Mutating a minibinder against an archaeal DUF4258 domain-containing protein

The starting design is a helical, 94-residue minibinder that lies across a helix and several strands of its target, an archaeal DUF4258 domain-containing protein. All structures and outcomes here come from computation, with nothing measured.

Target sequence, possibly one domain of the protein: MNIENIYNDMLKLKEQVKELIYNERYAIQWHHILSHHPNITESDIINGLLYGLYKPDQEIDGRYISWSRMNYPPRLIRIVFKVDETDAGSFVRVITAFDEE

Starting design: MEEEIFEELLEFFENFLPREEVRKARRWLERSPAFEALLELLSEVGFTDEELQPVFEMLLFVIIFEDPDDSEKGEEAIEQVYRYARRIARRKAQ

In silico complex, binder last:
């Protein structure tokens, strides 16, 4: 495993995701999130995507996880997402999110 | 000093990991010869906060991705971070 390559790849991905979020090109699969974690908000997800630490999913290519600590209330949030490609361009698909202590 | 840098690293980890995982990471890194060499290098060269940030993020990836029970792969991953820091140190000396 090449640690520096993963780091650089995640930096590039984060810049792409920030641009997409800024342009409102994202979709959140709320049904999955609210059935298990009713207290997670859109603000939690957006802040996690903007400021969290990104890592690749070890089992699924093109799927990523953002890890971040939230303050209100204090929680560790994990956001599972991917970047979908369409004829109209890319967008961020938030597949699920969950909180842990 | 080296202890101050190590404490800064652990505080950084607390932003992303549960406290039990930070304690496990501390125990692992305390026993790593590669990490000991890395801390010495960071302290002697005097890395700025900006220069420390990539090193801290790469170490977090090691903690997340590598199994502490697989000591050979974990140590190799920490050695990769050390080699990155050596490259930065050499550039600073130029």
């Amino acid at each position: 495993m090449n640690i520096e390559n993963i780091y650089n790849d995640m930096l590039k991905l984060k810049e792409q995701v920030k641009e997409l979020i800024y342009n409102e090109r994202y979709a959140i699969q709320w049904h999955h999130i609210l059935s298990h974690h009713p207290n997670i908000t859109e603000s939690d997800i957006i802040n996690g995507l903007l400021y969290g630490l990104y890592k690749p999913d070890q089992e699924i290519d093109g799927r990523y996880i953002s890890w971040s600590r939230m303050n209100y209330p204090p929680r560790l949030i994990r956001i599972v997402f991917k970047v979908d490609e369409t004829d109209a361009g890319s967008f961020v698909r938030v597949i699920t999110a969950f909180d842990e202590e | 000093m080296e202890e101050e840098i190590f404490e800064e690293l652990l505080e950084f980890f607390e932003n992303f990991l549960p406290r039990e995982e930070v304690r496990k990471a501390r125990r692992w890194l305390e026993r790593s010869p590669a990490f000991e060499a890395l801390l010495e290098l960071l302290s002697e060269v005097g890395f700025t906060d900006e220069e420390l940030q990539p090193v801290f993020e790469m170490l977090l990836f090691v903690i997340i991705f590598e199994d502490p029970d697989d000591s050979e792969k974990g140590e190799e991953a920490i050695e990769q971070v050390y080699r990155y820091a050596r490259r930065i140190a050499r550039r600073k000396a130029q």

Binder helix 4 supplies most of the packing, with Met58 against target Ile3, Glu4 and Tyr7, and Phe61 against target Tyr7 and Leu53. From helix 5, Gln80 hydrogen-bonds to the target's N-terminal backbone and Arg87 forms a salt bridge with target Glu4. The end of helix 1 and the following loop use their backbone to hydrogen-bond to target Arg69. Each step mutates the working design, the best binder so far, and is compared with it.

Step 1. p.Phe16Tyr/p.Phe65Leu/p.Glu66Val scores about level with the starting design and is not kept. In helix 1, Tyr16 retains target Leu53 and adds target Trp67. In helix 4, Leu65 trades target Lys55 and Pro56 for target Ile6 and a backbone hydrogen bond to target Gln58, while loop position 66 stays against target Met1. Gains and losses may cancel.

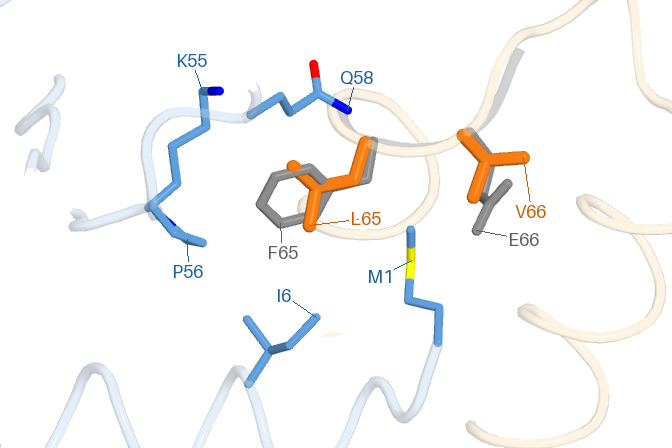
p.Phe65Leu/p.Glu66Val beside target Met1, Ile6 and Gln58, with old side chains gray, new ones orange and target residues blue. The close-ups each come from a single predicted structure, whose polar contacts are dashed; only those that persist from model to model count as bonds in the text.

Step 2. p.Ala77Gly/p.Gln80Arg, in helix 5, underperforms in silico. Glycine lacks the methyl group that rests on target Ile3, and Arg80 only grazes target Met1, giving up glutamine's hydrogen bonds to the backbone of target Met1 and Ile3. Either loss could be responsible.

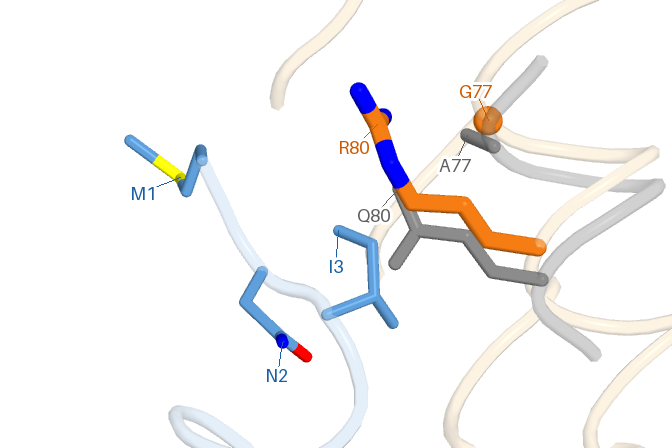
p.Ala77Gly/p.Gln80Arg with target Met1, Asn2 and Ile3.

Step 3. p.Glu57Ser/p.Phe61Gln/p.Val62Arg, all in helix 4, is predicted to be harmful. Ser57 and Gln61 still meet target Tyr7, but position 61 loses target Leu53, and Arg62 hardly reaches target Ile3. Polar side chains probably cover this hydrophobic patch poorly.

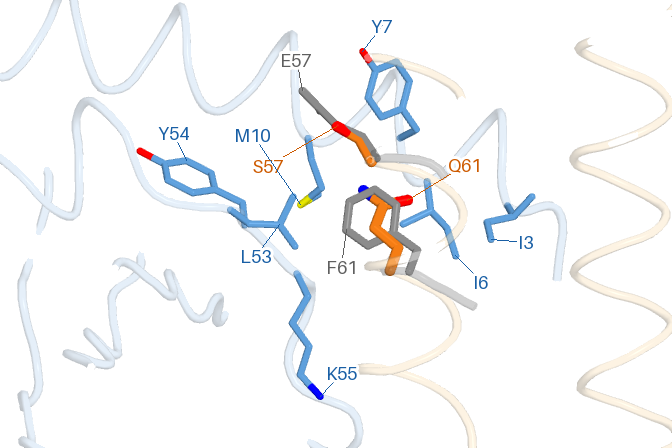
p.Glu57Ser/p.Phe61Gln with target Ile3, Tyr7 and Leu53.

Step 4. p.Phe16Leu/p.Gln80Leu scores below the working design. Position 16 shifts from target Leu53 to target Trp67. Leu80 merely brushes the target's first three residues, and its hydrocarbon side chain cannot replace glutamine's hydrogen bonds, a plausible part of the cost.

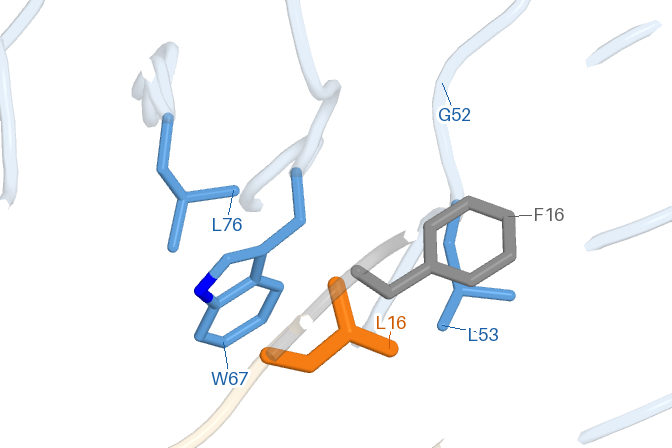
p.Phe16Leu near target Leu53 and Trp67.

Step 5. With p.Gln80Tyr/p.Arg87Ala, the binder underperforms badly in silico. No reliable binding arrangement emerges, so the new contacts are unknown. The mutations remove both the amide that bonds to the target's backbone and the charge that pairs with target Glu4, which may leave helix 5 unanchored.

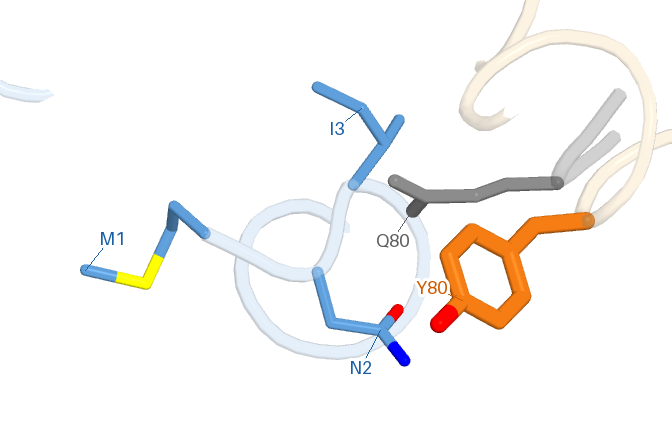
p.Gln80Tyr with target Met1, Asn2 and Ile3.

Step 6. p.Phe61Trp/p.Phe65His is predicted to be harmful. The bulkier Trp61 leaves target Tyr7 and Leu53 for target Met1, Ile3, Ile6 and Lys55. His65 hydrogen-bonds to target Gln58 but loses target Lys55 and Pro56. The new contacts apparently do not repay the packing they displace.

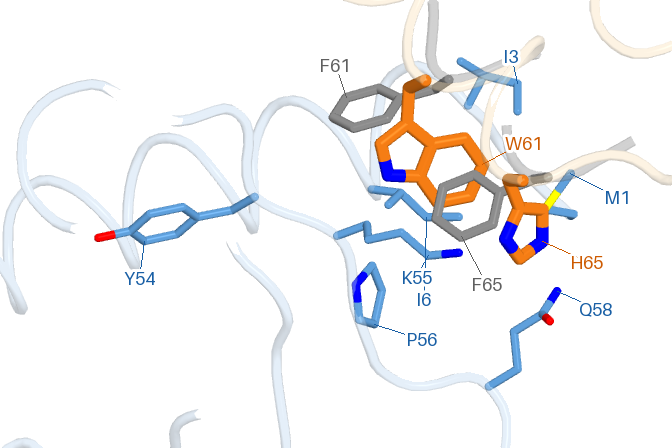
p.Phe61Trp/p.Phe65His with target Met1, Ile6, Lys55 and Gln58.

Step 7. p.Met58Val/p.Gln80Phe scores far below the working design, and the binder cannot be placed with confidence. Short, branched valine may fail to span target Ile3, Glu4 and Tyr7 as methionine does, and the Phe80 ring offers no hydrogen bonds to the target's backbone.

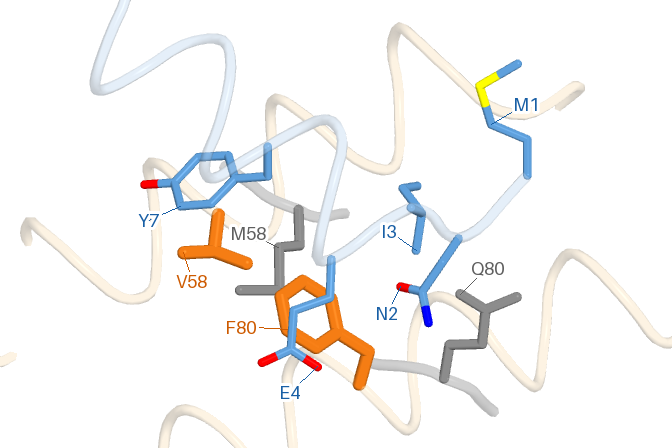
p.Met58Val/p.Gln80Phe with target Met1, Ile3, Glu4 and Tyr7.

Step 8. p.Met58Trp/p.Leu60Val, in helix 4, is predicted to be very harmful. The modelled complex is too uncertain to read. A rigid indole may not fit where flexible Met58 lies against the target's helix, and valine may fall short of target Leu53, which binder Leu60 reaches.

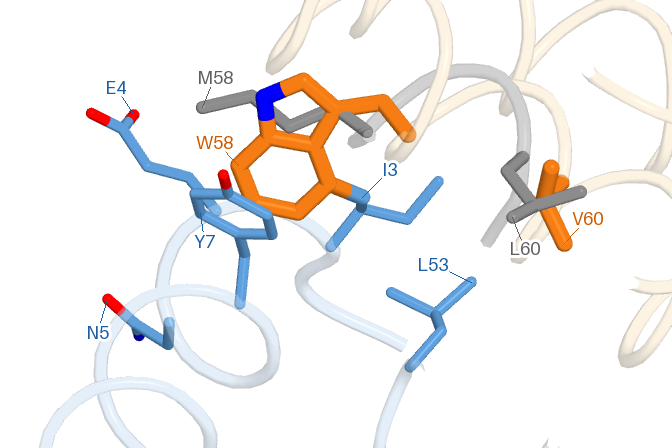
p.Met58Trp/p.Leu60Val with target Ile3, Glu4, Tyr7 and Leu53.

Step 9. p.Leu17Glu/p.Met58Trp underperforms by a wide margin in silico, again without a trustworthy placement. Sharing Trp58 with step 8 casts suspicion on its bulk. However, Glu17 also puts a charge where the loop's leucine lies against target Trp67, so neither cause is isolated.

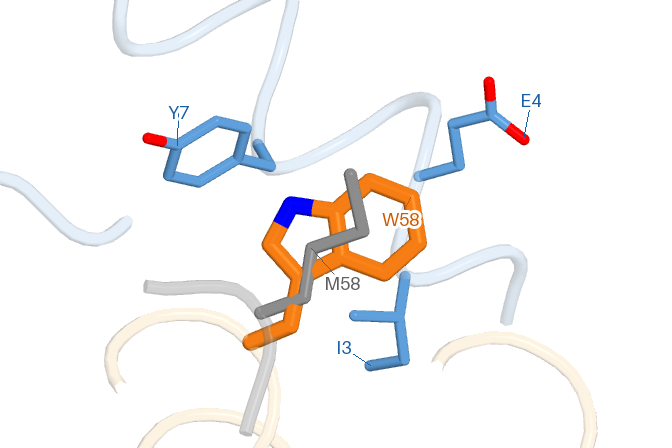
p.Met58Trp with target Ile3, Glu4 and Tyr7.

Step 10. p.Glu14Ala/p.Pro54Lys/p.Phe65Tyr scores below the working design. Ala14, in helix 1, keeps the hydrogen bond to target Arg69, which needs only the binder's backbone. Lys54, in helix 4, makes scant contact with target Tyr7, unlike proline, and Tyr65 loses target Lys55. Binder Met58 also loses target Ile3, and binder Phe61 loses target Tyr7. Looser packing may outweigh new hydrogen bonds to target Tyr7 and Gln58.

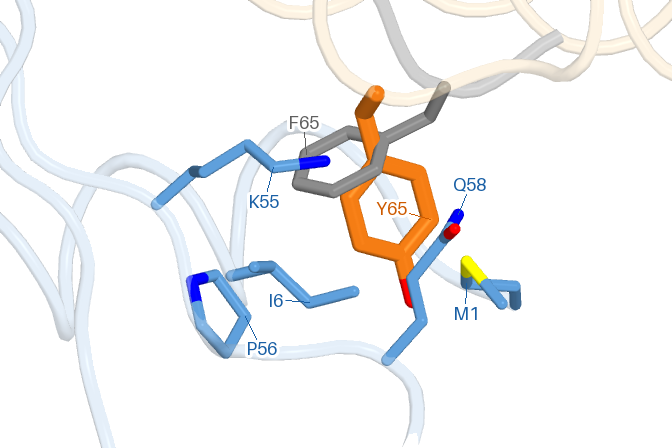
p.Phe65Tyr with target Met1, Lys55, Pro56 and Gln58.

Step 11. p.Phe16Tyr/p.Ile64Ser outperforms the starting design in silico and becomes the working design. Tyr16 keeps target Leu53, adding packing against target Trp67 and a backbone hydrogen bond to target Arg78. In helix 4, the smaller Ser64 keeps target Trp67 but releases target Lys55, which binder Phe61 now meets. Since Tyr16 also appears in the neutral step 1, any benefit from it seems to depend on the accompanying mutations.

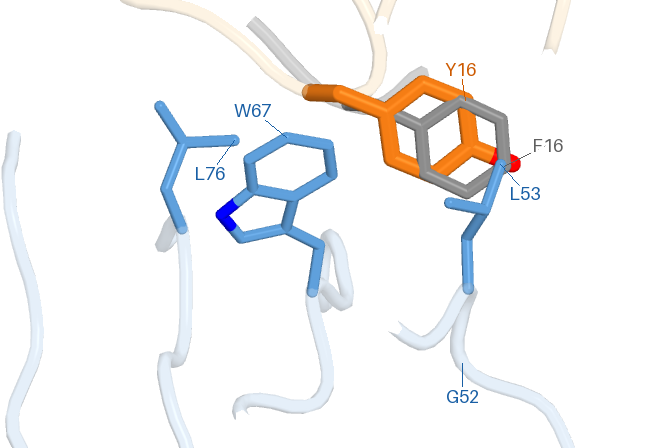
p.Phe16Tyr near target Leu53 and Trp67.

Step 12. p.Pro18Thr/p.Phe61Leu is predicted to be helpful, and both mutations carry forward. Loop residue Thr18 keeps target Leu76 and adds target Glu101. Leu61 holds target Tyr7 and Lys55 while giving up target Ile6 and Leu53. Elsewhere, binder Glu21 gains a salt bridge to target Arg78, and binder Glu57 a hydrogen bond to target Tyr7. A freer loop or a smaller hydrophobic side chain may let these polar pairs form.

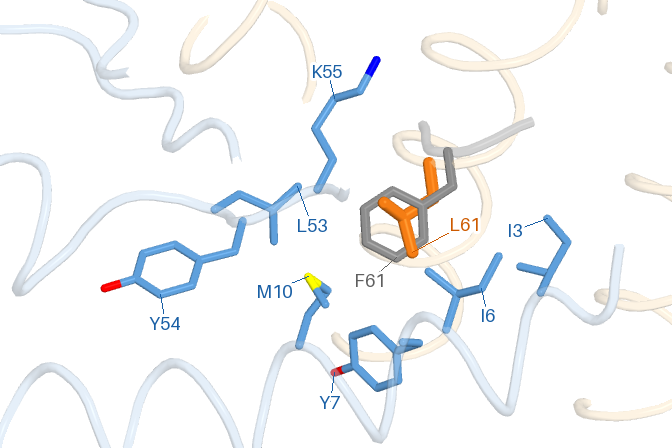
p.Phe61Leu with target Ile6, Tyr7, Leu53 and Lys55.

Step 13. p.Glu36Arg/p.Phe65Leu/p.Glu66Val scores above the working design and is adopted. Leu65 keeps phenylalanine's partners, target Met1, Ile6, Pro56 and Gln58, losing only target Lys55, and position 66 remains against target Met1. Position 36, in helix 3, has no stable target contact either way. The contacts do not explain the gain. The contrast with step 1 could reflect Arg36 or the mutations adopted since.

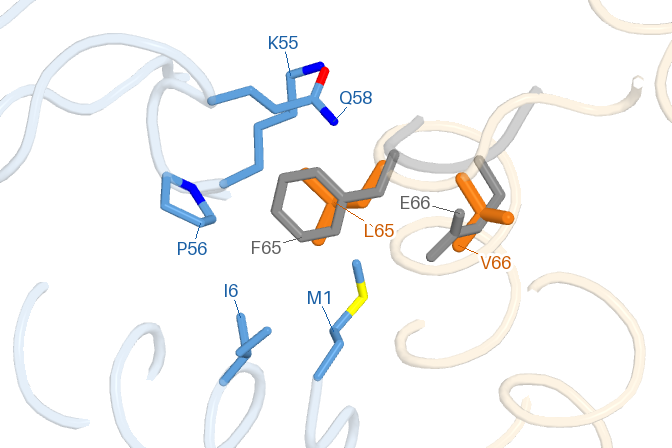
p.Phe65Leu/p.Glu66Val with target Met1, Ile6, Pro56 and Gln58.

Step 14. p.Met58Tyr/p.Ser64Glu underperforms severely in silico. Glu64 gains a salt bridge to target Lys55, and Tyr58 hydrogen-bonds to the backbone of target Glu4. Yet binder positions 54 and 58 lose target Tyr7, while binder Ala77 and Tyr84 lose target Ile3 and Glu4, respectively. The ring may wedge the helices away from the target, though Glu64 could share the blame.

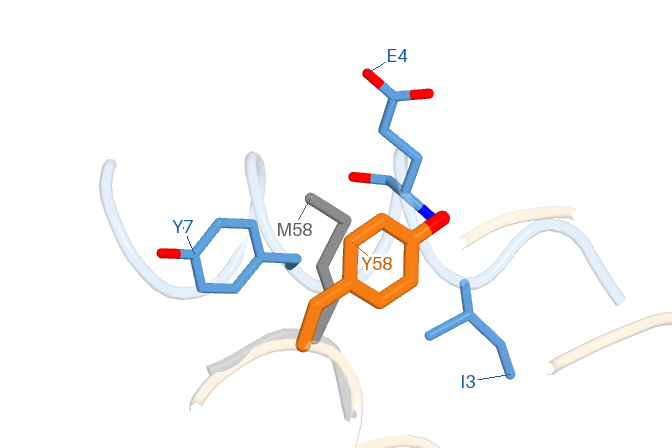
p.Met58Tyr with target Ile3, Glu4 and Tyr7.

Step 15. p.Arg23Glu/p.Tyr82Phe is predicted to be harmless but no improvement, so it is dropped. These positions, in helices 2 and 5, make no lasting target contact before or after, which probably explains why even a charge reversal is tolerated.

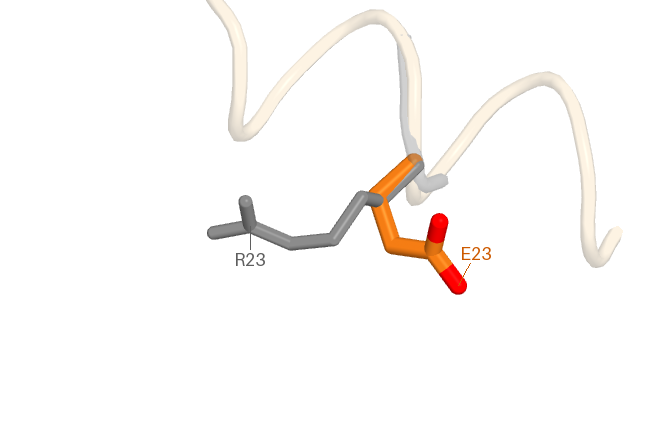
p.Arg23Glu, with no target residue near enough to draw.

Step 16. p.Glu21Phe/p.Leu61Val scores far below the working design. In helix 2, Phe21 gives up the salt bridge to target Arg78 for a glancing contact with target Trp67. Val61 only skims target Ile6, Tyr7 and Leu53, whereas leucine rests against target Tyr7 and Lys55. Lost charge pairing and shorter reach may both matter.

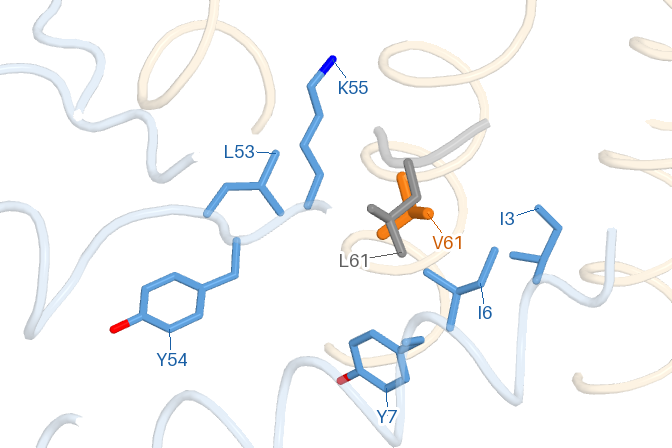
p.Leu61Val with target Ile6, Tyr7, Leu53 and Lys55.

Step 17. p.Leu17Arg/p.Pro54Gln/p.Met58Leu roughly matches the working design in silico and is not kept. Arg17 retains the backbone hydrogen bond to target Arg69 and adds target Trp67. Gln54 has little contact with target Tyr7, and binder Glu21 loses its salt bridge. Leu58 loses target Glu4 but still covers target Ile3 and Tyr7, suggesting that leucine can stand in for methionine.

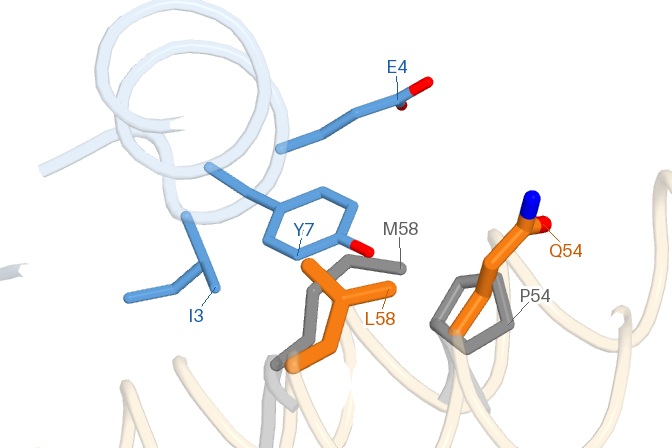
p.Pro54Gln/p.Met58Leu with target Ile3, Glu4 and Tyr7.

The best design overall comes from step 13 and carries p.Phe16Tyr/p.Pro18Thr/p.Glu36Arg/p.Phe61Leu/p.Ile64Ser/p.Phe65Leu/p.Glu66Val. It scores far above the starting design, and its interface is predicted with confidence.

Final design: MEEEIFEELLEFFENYLTREEVRKARRWLERSPAFRALLELLSEVGFTDEELQPVFEMLLLVISLVDPDDSEKGEEAIEQVYRYARRIARRKAQ

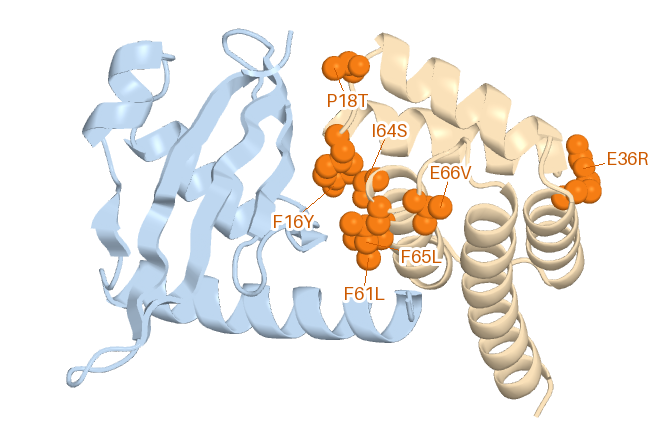
The final complex, with the target pale blue, the binder pale orange and side chains that differ from the start as orange spheres.

Against this target, the predictions favor medium-sized hydrophobic side chains on binder helix 4: methionine or perhaps leucine at 58 over target Ile3 and Tyr7, leucine at 61 against target Tyr7 and Lys55, and leucine at 65 by target Met1 and Ile6, flanked by Ser64 and Val66. On helix 5, they favor keeping Gln80 for the target's N-terminal backbone and Arg87 for target Glu4. Over the strands, they favor Tyr16 against target Leu53 and Trp67, with the neighboring binder backbone bonded to target Arg69 and Thr18 on target Leu76. Binder Glu21 pairs with target Arg78, though that bridge appears dispensable.

The predictions disfavor designs that replace Gln80, put an aromatic residue or valine at 58, or put glutamine, tryptophan or valine at 61. Because every step combines mutations, each single-position preference is an inference. More broadly, they favor preserving the packing around target Ile3 and Tyr7 over adding hydrogen bonds or salt bridges at its expense.